Client: The target is a DUF4440 domain-containing protein from Cytophagales: MPTTATSIRDEIRRANDTFEASFARGDSAAIARLYTDGGVVLPTGMEPIQGTAGIQAFWQGAMEMGIKQVKLKTREVEELEDTAIELGNYTLFAGNGQQIDQGKYMVVWKEQGGHWKLHQDIWNTNIPAAS

The starting minibinder is: SLEQLRRIVKEKIRQLAERLGKEEDVEELNKKADEEFAKLDDEPRPHNVEIKIGGKAHKFIHFPDEDGNYSKMAQIFSIPAENVLSVKVRPVKN

Predicted starting complex, target first:
């Protein structure tokens, strides 16, 4: 039987689908709008980047460097009233379809304006450093 | 400032070359970096950096802080590339 209510997991899936589609078309503004107004990304090797403009610039930079496609797979979601914690895996692809990175992420989700949005977003690669 | 970023990029070139056993390539890459920085306006905005050495393109993004200073950048990823020496530095577009 189909459900008649949207779960937090369904909303996270929908937002991740939007993230993937927006990335594929090069729309960093659409990606930034998936974050809360005070949202934060936590990339390896740099200070936190907070806020819509910084987040847009970060993802725009990633697109310009040649990341063409992002695939996100949710593993777990833990719901805590107005907050959800997602654990998942990501894979990055170049424009020729070559896989260039894969790893895991954790996202703290918050509800803002009636929509669940990414509030804190941290990830790191599963690929060992080439040192 | 872009002078700060230039120094950071040259240190990255040195580190990559040392790790790859390609120290003889440092002088040419530094020259290419200087040529790239000569084309840039000194605006405090994010920059994408690409260094090609050892058959790979090593890609980084640098963000300025509130004062326009750049910290060390982390390598975002490396991908196989033509076996050439190159440096590209480009501001991130809006």
């Amino acid at each position: 039987m189909p459900t008649t209510a949207t779960s937090i997991r369904d909303e996270i899936r929908r937002a991740n689908d939007t993230f993937e589609a927006s990335f594929a078309r090069g729309d960093s503004a659409a990606i930034a709008r998936l974050y809360t107004d005070g949202g934060v990304v936590l990339p390896t090797g740099m200070e936190p980047i907070q806020g819509t403009a910084g987040i847009q610039a970060f993802w725009q930079g990633a697109m310009e460097m040649g990341i063409k496609q992002v695939k996100l797979k949710t593993r777990e979601v833990e719901e805590l009233e107005d907050t959800a914690i997602e654990l998942g895996n990501y894979t990055l692809f170049a424009g020729n379809g070559q896989q260039i990175d894969q790893g895991k992420y954790m996202v703290v989700w918050k509800e803002q304006g009636g929509h669940w949005k990414l509030h804190q977003d941290i990830w790191n690669t599963n690929i060992p450093a080439a040192s | 400032s872009l002078e700060q970023l230039r120094r950071i990029v040259k240190e990255k070139i040195r580190q990559l070359a040392e790790r790859l056993g390609k120290e003889e390539d440092v002088e040419e890459l530094n020259k290419k970096a200087d040529e790239e920085f000569a084309k840039l306006d000194d605006e405090p905005r994010p920059h994408n950096v690409e260094i090609k050495i050892g058959g790979k393109a090593h890609k980084f993004i640098h963000f300025p802080d509130e004062d326009g200073n750049y910290s060390k950048m982390a390598q975002i990823f490396s991908i196989p590339a033509e076996n050439v020496l190159s440096v590209k530095v480009r501001p991130v577009k809006n």

Consultant: All structures and binding outcomes here are computed predictions, not experimental measurements.

Client: What happens with binder Ile61 to Met? The isoleucine, on strand 2, packs against target Phe58.

Consultant: The variant is a far better predicted binder and becomes the running best. Met61 keeps that contact and adds target Met46, Gly61 and Met65. Its longer, flexible side chain probably reaches across a hydrophobic patch that branched isoleucine only partly covers.

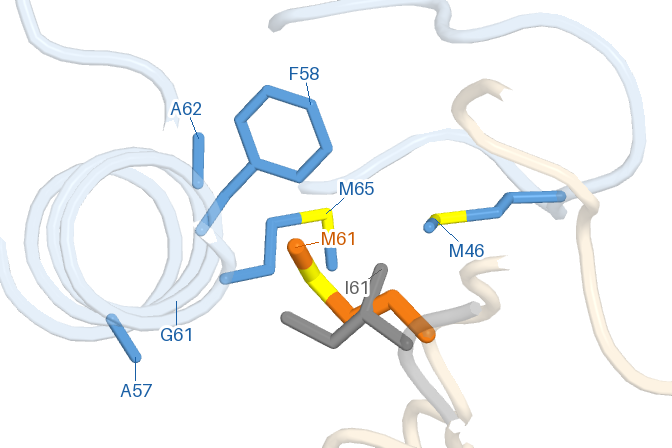
Binder Ile61 to Met near target Met46, Phe58, Gly61 and Met65, with the old side chain gray, the new orange and target residues blue. These views use one predicted model apiece and draw its polar contacts as dashes; the description keeps to bonds found in a majority of the models.

Client: Next come binder Ala74 to Ser, Ile76 to Leu and Pro91 to Gln. Ala74 rests on target Gly45 and Met46, Ile76 meets Met65, and Pro91 grazes Glu64.

Consultant: This step scores below the running best. Ser74 forms a backbone hydrogen bond with target Gly45, Leu76 has no lasting contact, and Gln91 stays peripheral. Lost nonpolar packing may outweigh the new bond.

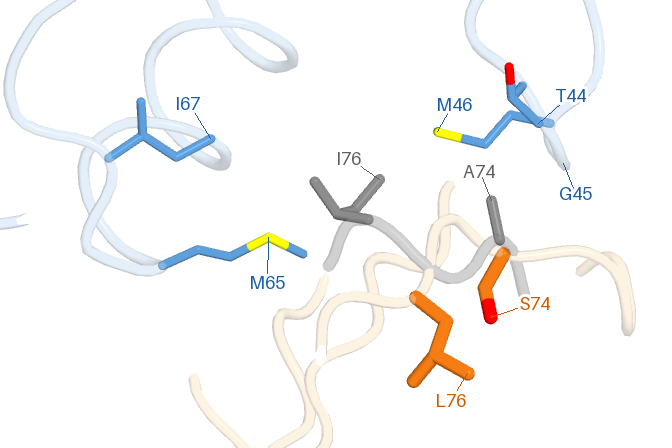
Binder Ala74 to Ser and Ile76 to Leu near target Gly45, Met46 and Met65.

Client: What about binder Met61 to Ile with Phe77 to Tyr? Met61 covers the patch around target Phe58, and Phe77, on strand 3, contacts target Met65, Ile67 and Ile100.

Consultant: The pair is predicted to bind far worse, with no reliable placement on the target. It undoes the earlier gain, and tyrosine's hydroxyl may also sit badly among nonpolar neighbors.

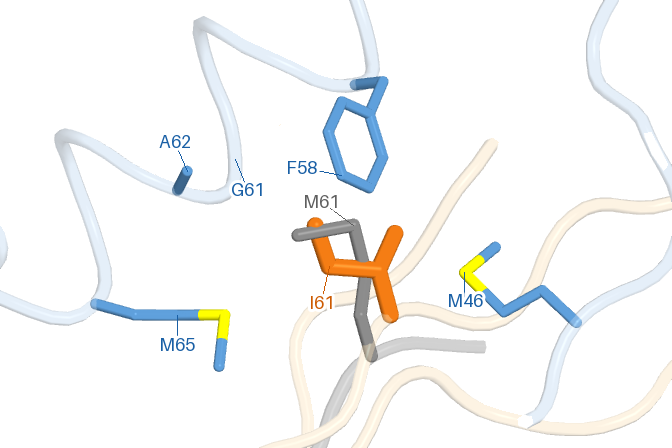
Binder Met61 to Ile near target Met46, Phe58 and Met65.

Client: And binder Asn48 to His with His62 to Asp? Asn48, on strand 1, hydrogen-bonds to target Glu64 and the Gly61 backbone, and touches Met65. His62 makes no regular target contact.

Consultant: Together they are predicted to be advantageous, giving a new running best. His48 gives up target Gly61 but both hydrogen-bonds to and lies against Glu64, still touching Met65. Asp62 stays off the interface. The ring may fit this helix better, though neither substitution is isolated.

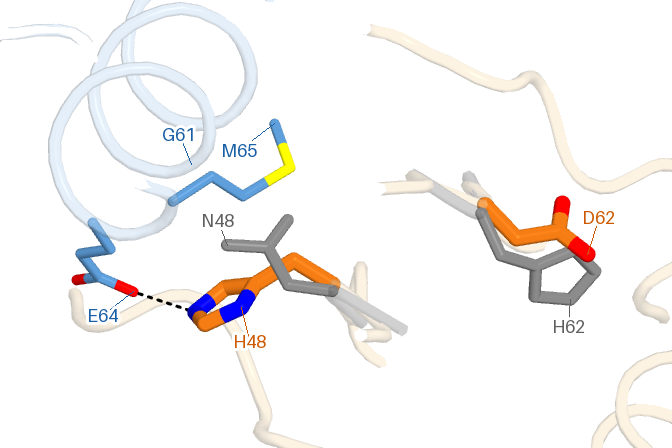
Binder Asn48 to His and His62 to Asp, with target Gly61, Glu64 and Met65.

Client: How do binder Pro46 to Phe, Phe60 to Gln and Ile76 to Val fare? Pro46, in a loop, brushes target Ala57. Phe60 just reaches target Met65, which Ile76 packs against.

Consultant: They score far below the running best, and the binding mode becomes uncertain. Losing a rigid proline, making a strand residue polar or shortening a contact could each contribute.

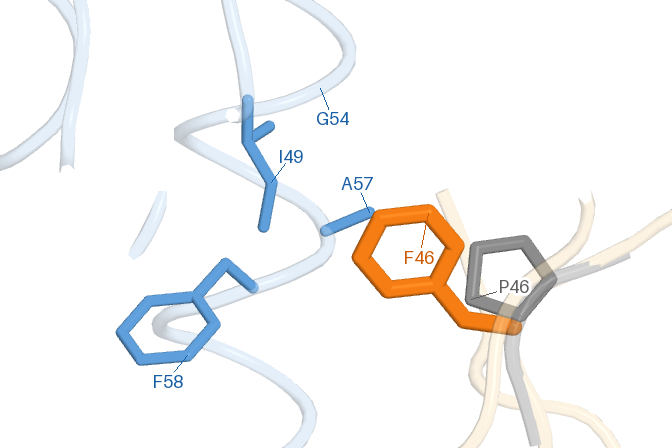
Binder Pro46 to Phe near target Ile49, Ala57 and Phe58.

Client: Consider binder Met61 to Phe with Pro80 to Thr. Met61 now lies on target Phe58, Gly61 and Met65, while Pro80 skims Gln98.

Consultant: That makes a much poorer predicted binder. Both new residues keep the same partners. Elsewhere, binder Lys59 loses its packing on target Met65, and binder Ile79 gains target Ile100. A rigid ring may fit less comfortably than methionine and shift its neighbors.

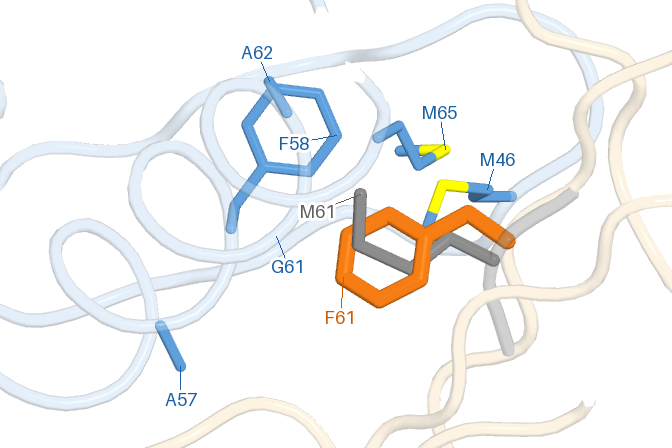
Binder Met61 to Phe near target Phe58, Gly61 and Met65.

Client: What of binder Lys59 to Glu with Phe63 to Tyr? Lys59 packs on target Met65 and hydrogen-bonds to its backbone. Phe63, in a loop, nestles among target Met46, Ile49, Gly54, Ala57 and Phe58.

Consultant: Predicted binding is far worse, and no dependable complex emerges. Glutamate cannot donate lysine's hydrogen bond, and tyrosine's hydroxyl may not suit that nonpolar pocket. Either could be responsible.

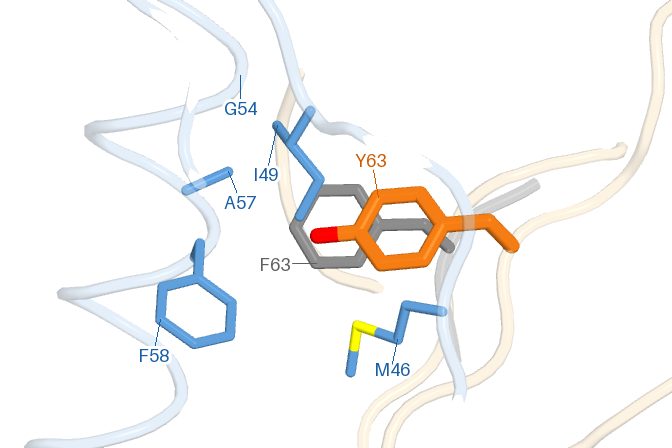
Binder Phe63 to Tyr near target Met46, Ile49, Ala57 and Phe58.

Client: And binder Pro46 to Phe alone, given its slight contact with target Ala57?

Consultant: It is predicted to be severely damaging, leaving the binder's position unresolved. So light a contact hardly explains that. Proline may shape the binder's loop, or the bulky ring may crowd the interface.

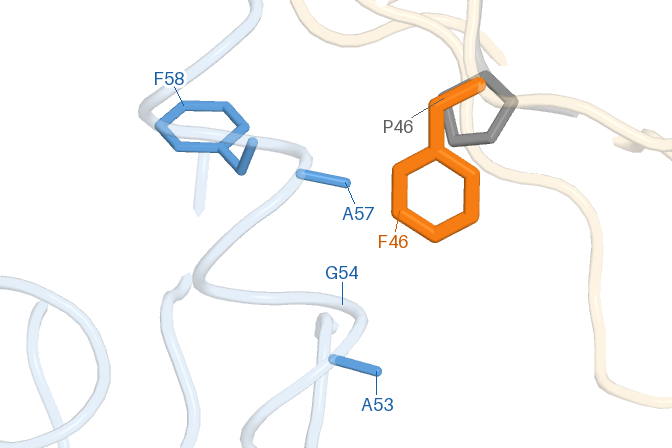
Binder Pro46 to Phe near target Ala53, Gly54 and Ala57.

Client: Take binder Phe77 to Gln with Lys93 to Gly. Phe77 sits against target Met65, Ile67 and Ile100. Lys93 leans on target Glu64 and hydrogen-bonds to it through the binder's backbone.

Consultant: This scores far below the running best, without a convincing bound arrangement. Glutamine probably covers the hydrophobic cluster poorly, while glycine removes packing and may loosen the binder's tail.

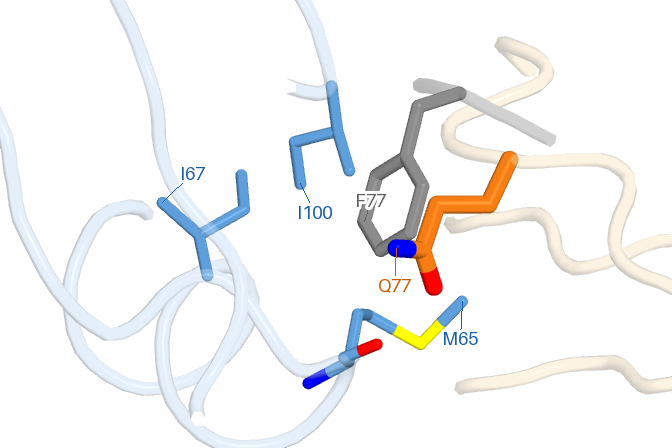
Binder Phe77 to Gln near target Met65, Ile67 and Ile100.

Client: What does binder Pro91 to Tyr do? The proline, on strand 4, only grazes target Glu64.

Consultant: It is predicted to be tolerated, with about the same result, and the running best stands. Tyrosine makes equally slight contact, so its ring apparently finds little to grip.

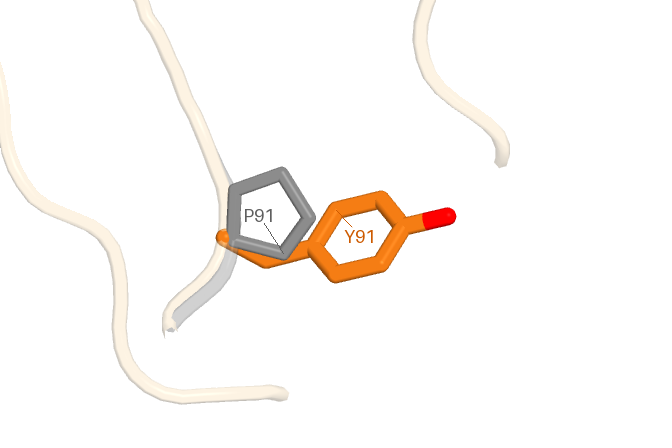
Binder Pro91 to Tyr, with no target residue near enough to be drawn.

Client: Now binder Phe63 to Val with Pro91 to Asn? Phe63 fills the pocket by target Ile49 and Phe58, and Pro91 is at the rim by Glu64.

Consultant: The variant is predicted to bind much worse. Val63 reaches only target Met46, and Asn91 remains marginal. Valine is probably too small to fill the pocket.

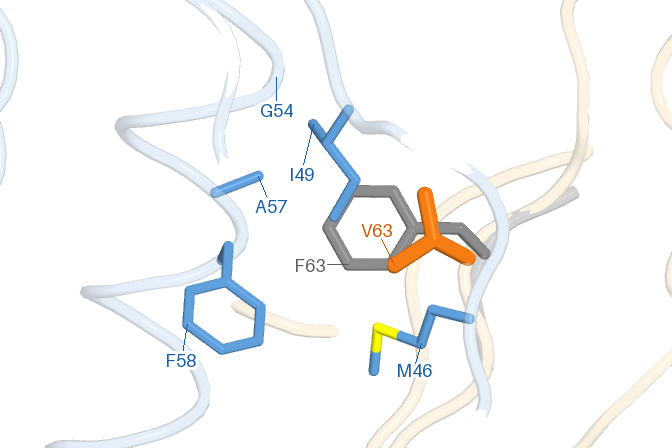
Binder Phe63 to Val near target Met46, Ile49, Ala57 and Phe58.

Client: How about binder His48 to Glu, Pro91 to Asn and Lys93 to Leu? His48 and Lys93 both hydrogen-bond to target Glu64, and Pro91 brushes it. His48 also touches target Met65.

Consultant: The result is a far poorer predicted binder that cannot be placed with confidence. Adding a negative charge and removing a positive one beside target Glu64 plausibly creates repulsion, though the individual effects are unknown.

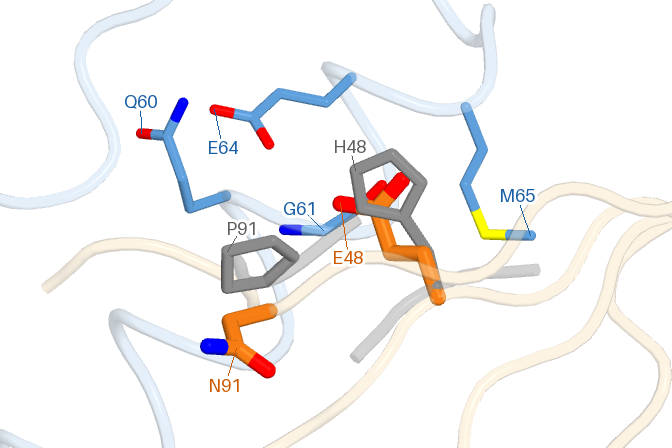
Binder His48 to Glu and Pro91 to Asn, with target Gly61, Glu64 and Met65.

Client: And binder Lys59 to Gly with Phe63 to Tyr? Lys59 engages target Met65, and Phe63 occupies the pocket beside Phe58.

Consultant: They score far below the running best, with no settled binding mode. Charge reversal is not needed for such a drop, but the tyrosine is still not isolated: glycine removes lysine's contacts and could weaken the strand.

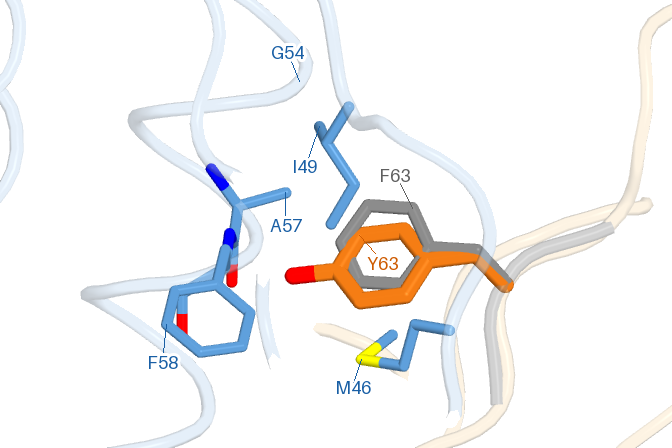
Binder Phe63 to Tyr, overlaid on the running best's pose, near target Met46, Ile49 and Phe58.

Client: Next are binder Arg19 to Tyr, Phe63 to Leu and Ile76 to Leu. Arg19, on helix 1, has no lasting target contact. Phe63 is in its pocket, and Ile76 touches target Met65.

Consultant: The combination is predicted to be heavily damaging. Leu63 retains only target Met46 and Ile49, while Leu76 keeps Met65. Tyr19 hydrogen-bonds to the backbone of target Ala130, and binder Pro46 settles onto target Ala57. These additions apparently cannot offset an underfilled pocket.

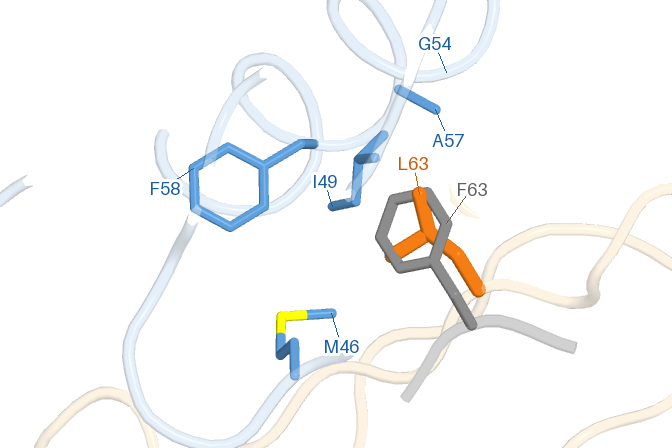
Binder Phe63 to Leu near target Met46, Ile49, Ala57 and Phe58.

Client: What about binder His47 to Tyr, Ile76 to Met and Pro91 to Tyr? His47 is off the interface, Ile76 meets target Met65, and Pro91 skims Glu64.

Consultant: This is a better predicted binder and becomes the running best. Met76 reaches target Phe58 as well as Met65, Tyr47 has no steady contact, and Tyr91 stays peripheral. Since Tyr91 alone changed little, methionine's reach is a plausible explanation, but Tyr47 could contribute.

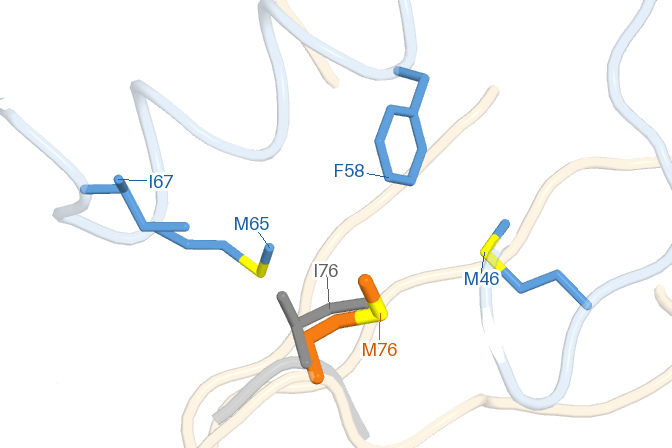
Binder Ile76 to Met near target Met46, Phe58, Met65 and Ile67.

Client: And binder Phe60 to Ile? This strand 2 residue scarcely touches target Met65.

Consultant: It scores far below the running best, and the complex is no longer well defined. Target contacts do not explain this. Phe60 may support the binder's own fold, which would also fit the earlier variant with glutamine here.

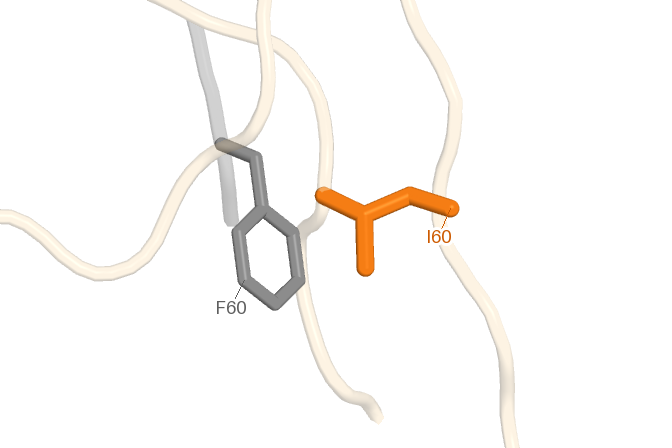
Binder Phe60 to Ile, overlaid on the running best's pose, with no target residue near enough to be drawn.

Client: How do binder Ala74 to Leu and Met76 to Trp compare? Ala74 lies on target Gly45 and Met46, and Met76 on Phe58 and Met65.

Consultant: They are predicted to bind worse. Trp76 adds target Ala62 and Ile67, but Leu74 loses Met46, and binder Ile79 leaves target Gln98. The extra bulk may keep the strand from seating closely.

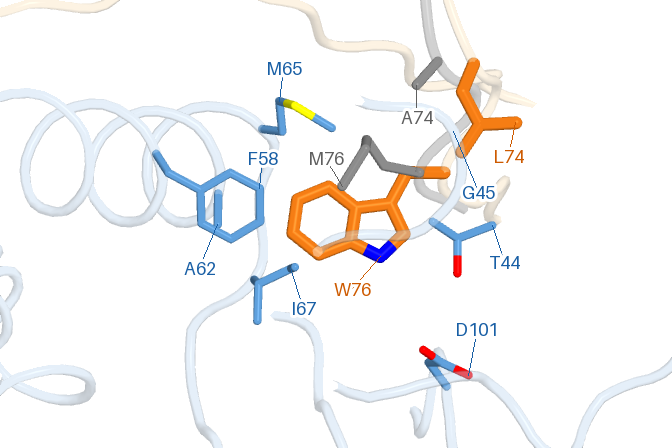
Binder Ala74 to Leu and Met76 to Trp near target Gly45, Phe58, Ala62, Met65 and Ile67.

Client: What of binder Pro80 to Thr alone? The proline is in slight contact with target Gln98.

Consultant: It scores about level with the running best and is not carried forward. Threonine touches just as lightly. That suggests Phe61 drove the drop when the two were paired, although the background has since changed.

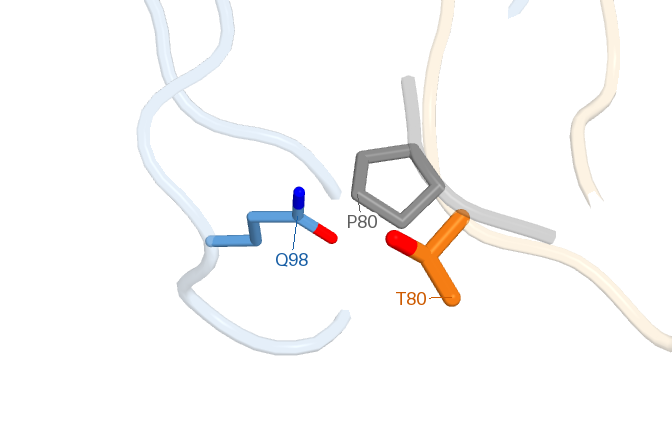
Binder Pro80 to Thr near target Gln98.

Client: And binder Phe63 to Met with Tyr91 to Pro? Phe63 contacts target Met46, Ile49, Gly54, Ala57 and Phe58, and Tyr91 grazes Glu64.

Consultant: The pair is a poorer predicted binder. Met63 keeps only target Met46 and Ile49, and Pro91 remains marginal. That exchange at binder position 91 mattered little before, so the likelier cause is losing the broad ring that reaches the target's helix.

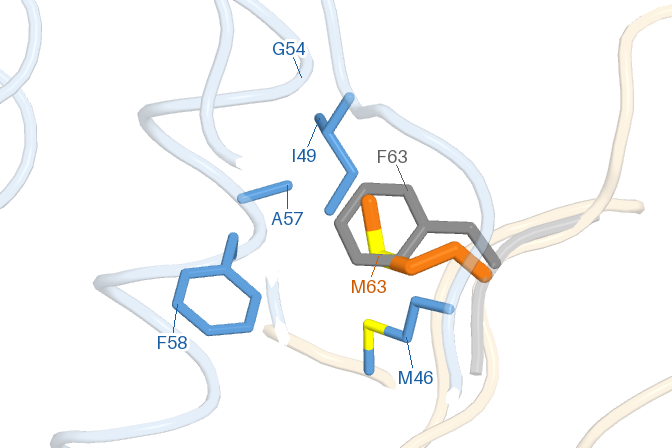
Binder Phe63 to Met near target Met46, Ile49, Gly54, Ala57 and Phe58.

Client: Which design is best overall?

Consultant: The one carrying His47 to Tyr, Asn48 to His, Ile61 to Met, His62 to Asp, Ile76 to Met and Pro91 to Tyr. It is predicted to bind far better than the start, with a confidently modelled interface. Its sequence is: SLEQLRRIVKEKIRQLAERLGKEEDVEELNKKADEEFAKLDDEPRPYHVEIKIGGKAHKFMDFPDEDGNYSKMAQMFSIPAENVLSVKVRYVKN

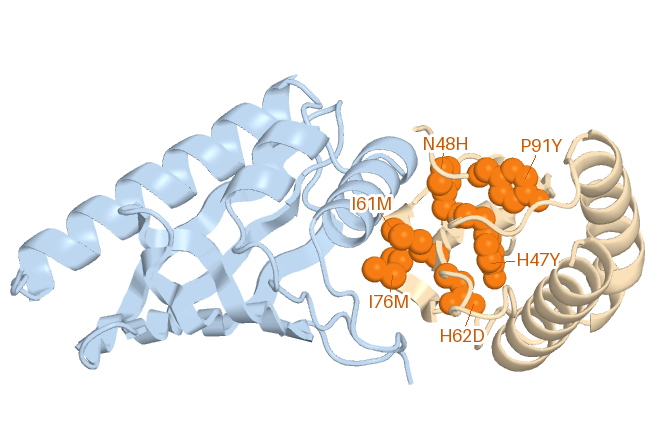
The final complex, with the target pale blue, the binder pale orange and side chains that differ from the start as orange spheres.

Client: So what does this target want from a binder?

Consultant: The predictions favor well-fitted hydrophobic side chains around target Met46, Phe58 and Met65. Flexible methionine at binder position 61 has the clearest support, and methionine also appears to suit 76. They favor phenylalanine at binder 63, in the pocket by target Ile49, and at 77, against target Ile67 and Ile100, with a small alanine at 74 beside target Gly45. At the polar edge, they favor binder His48 and Lys93 by target Glu64, and binder Lys59 bonding to the target's Met65 backbone. Much of this rests on combined substitutions.

The predictions argue against smaller or more polar replacements for those phenylalanines, bulky rings at binder 61 or 76, and negative charge beside target Glu64. Binder positions 80 and 91 seem to allow some freedom, but light contact is no guarantee: the predictions favor keeping binder Pro46 and Phe60, which may hold the binding surface in shape.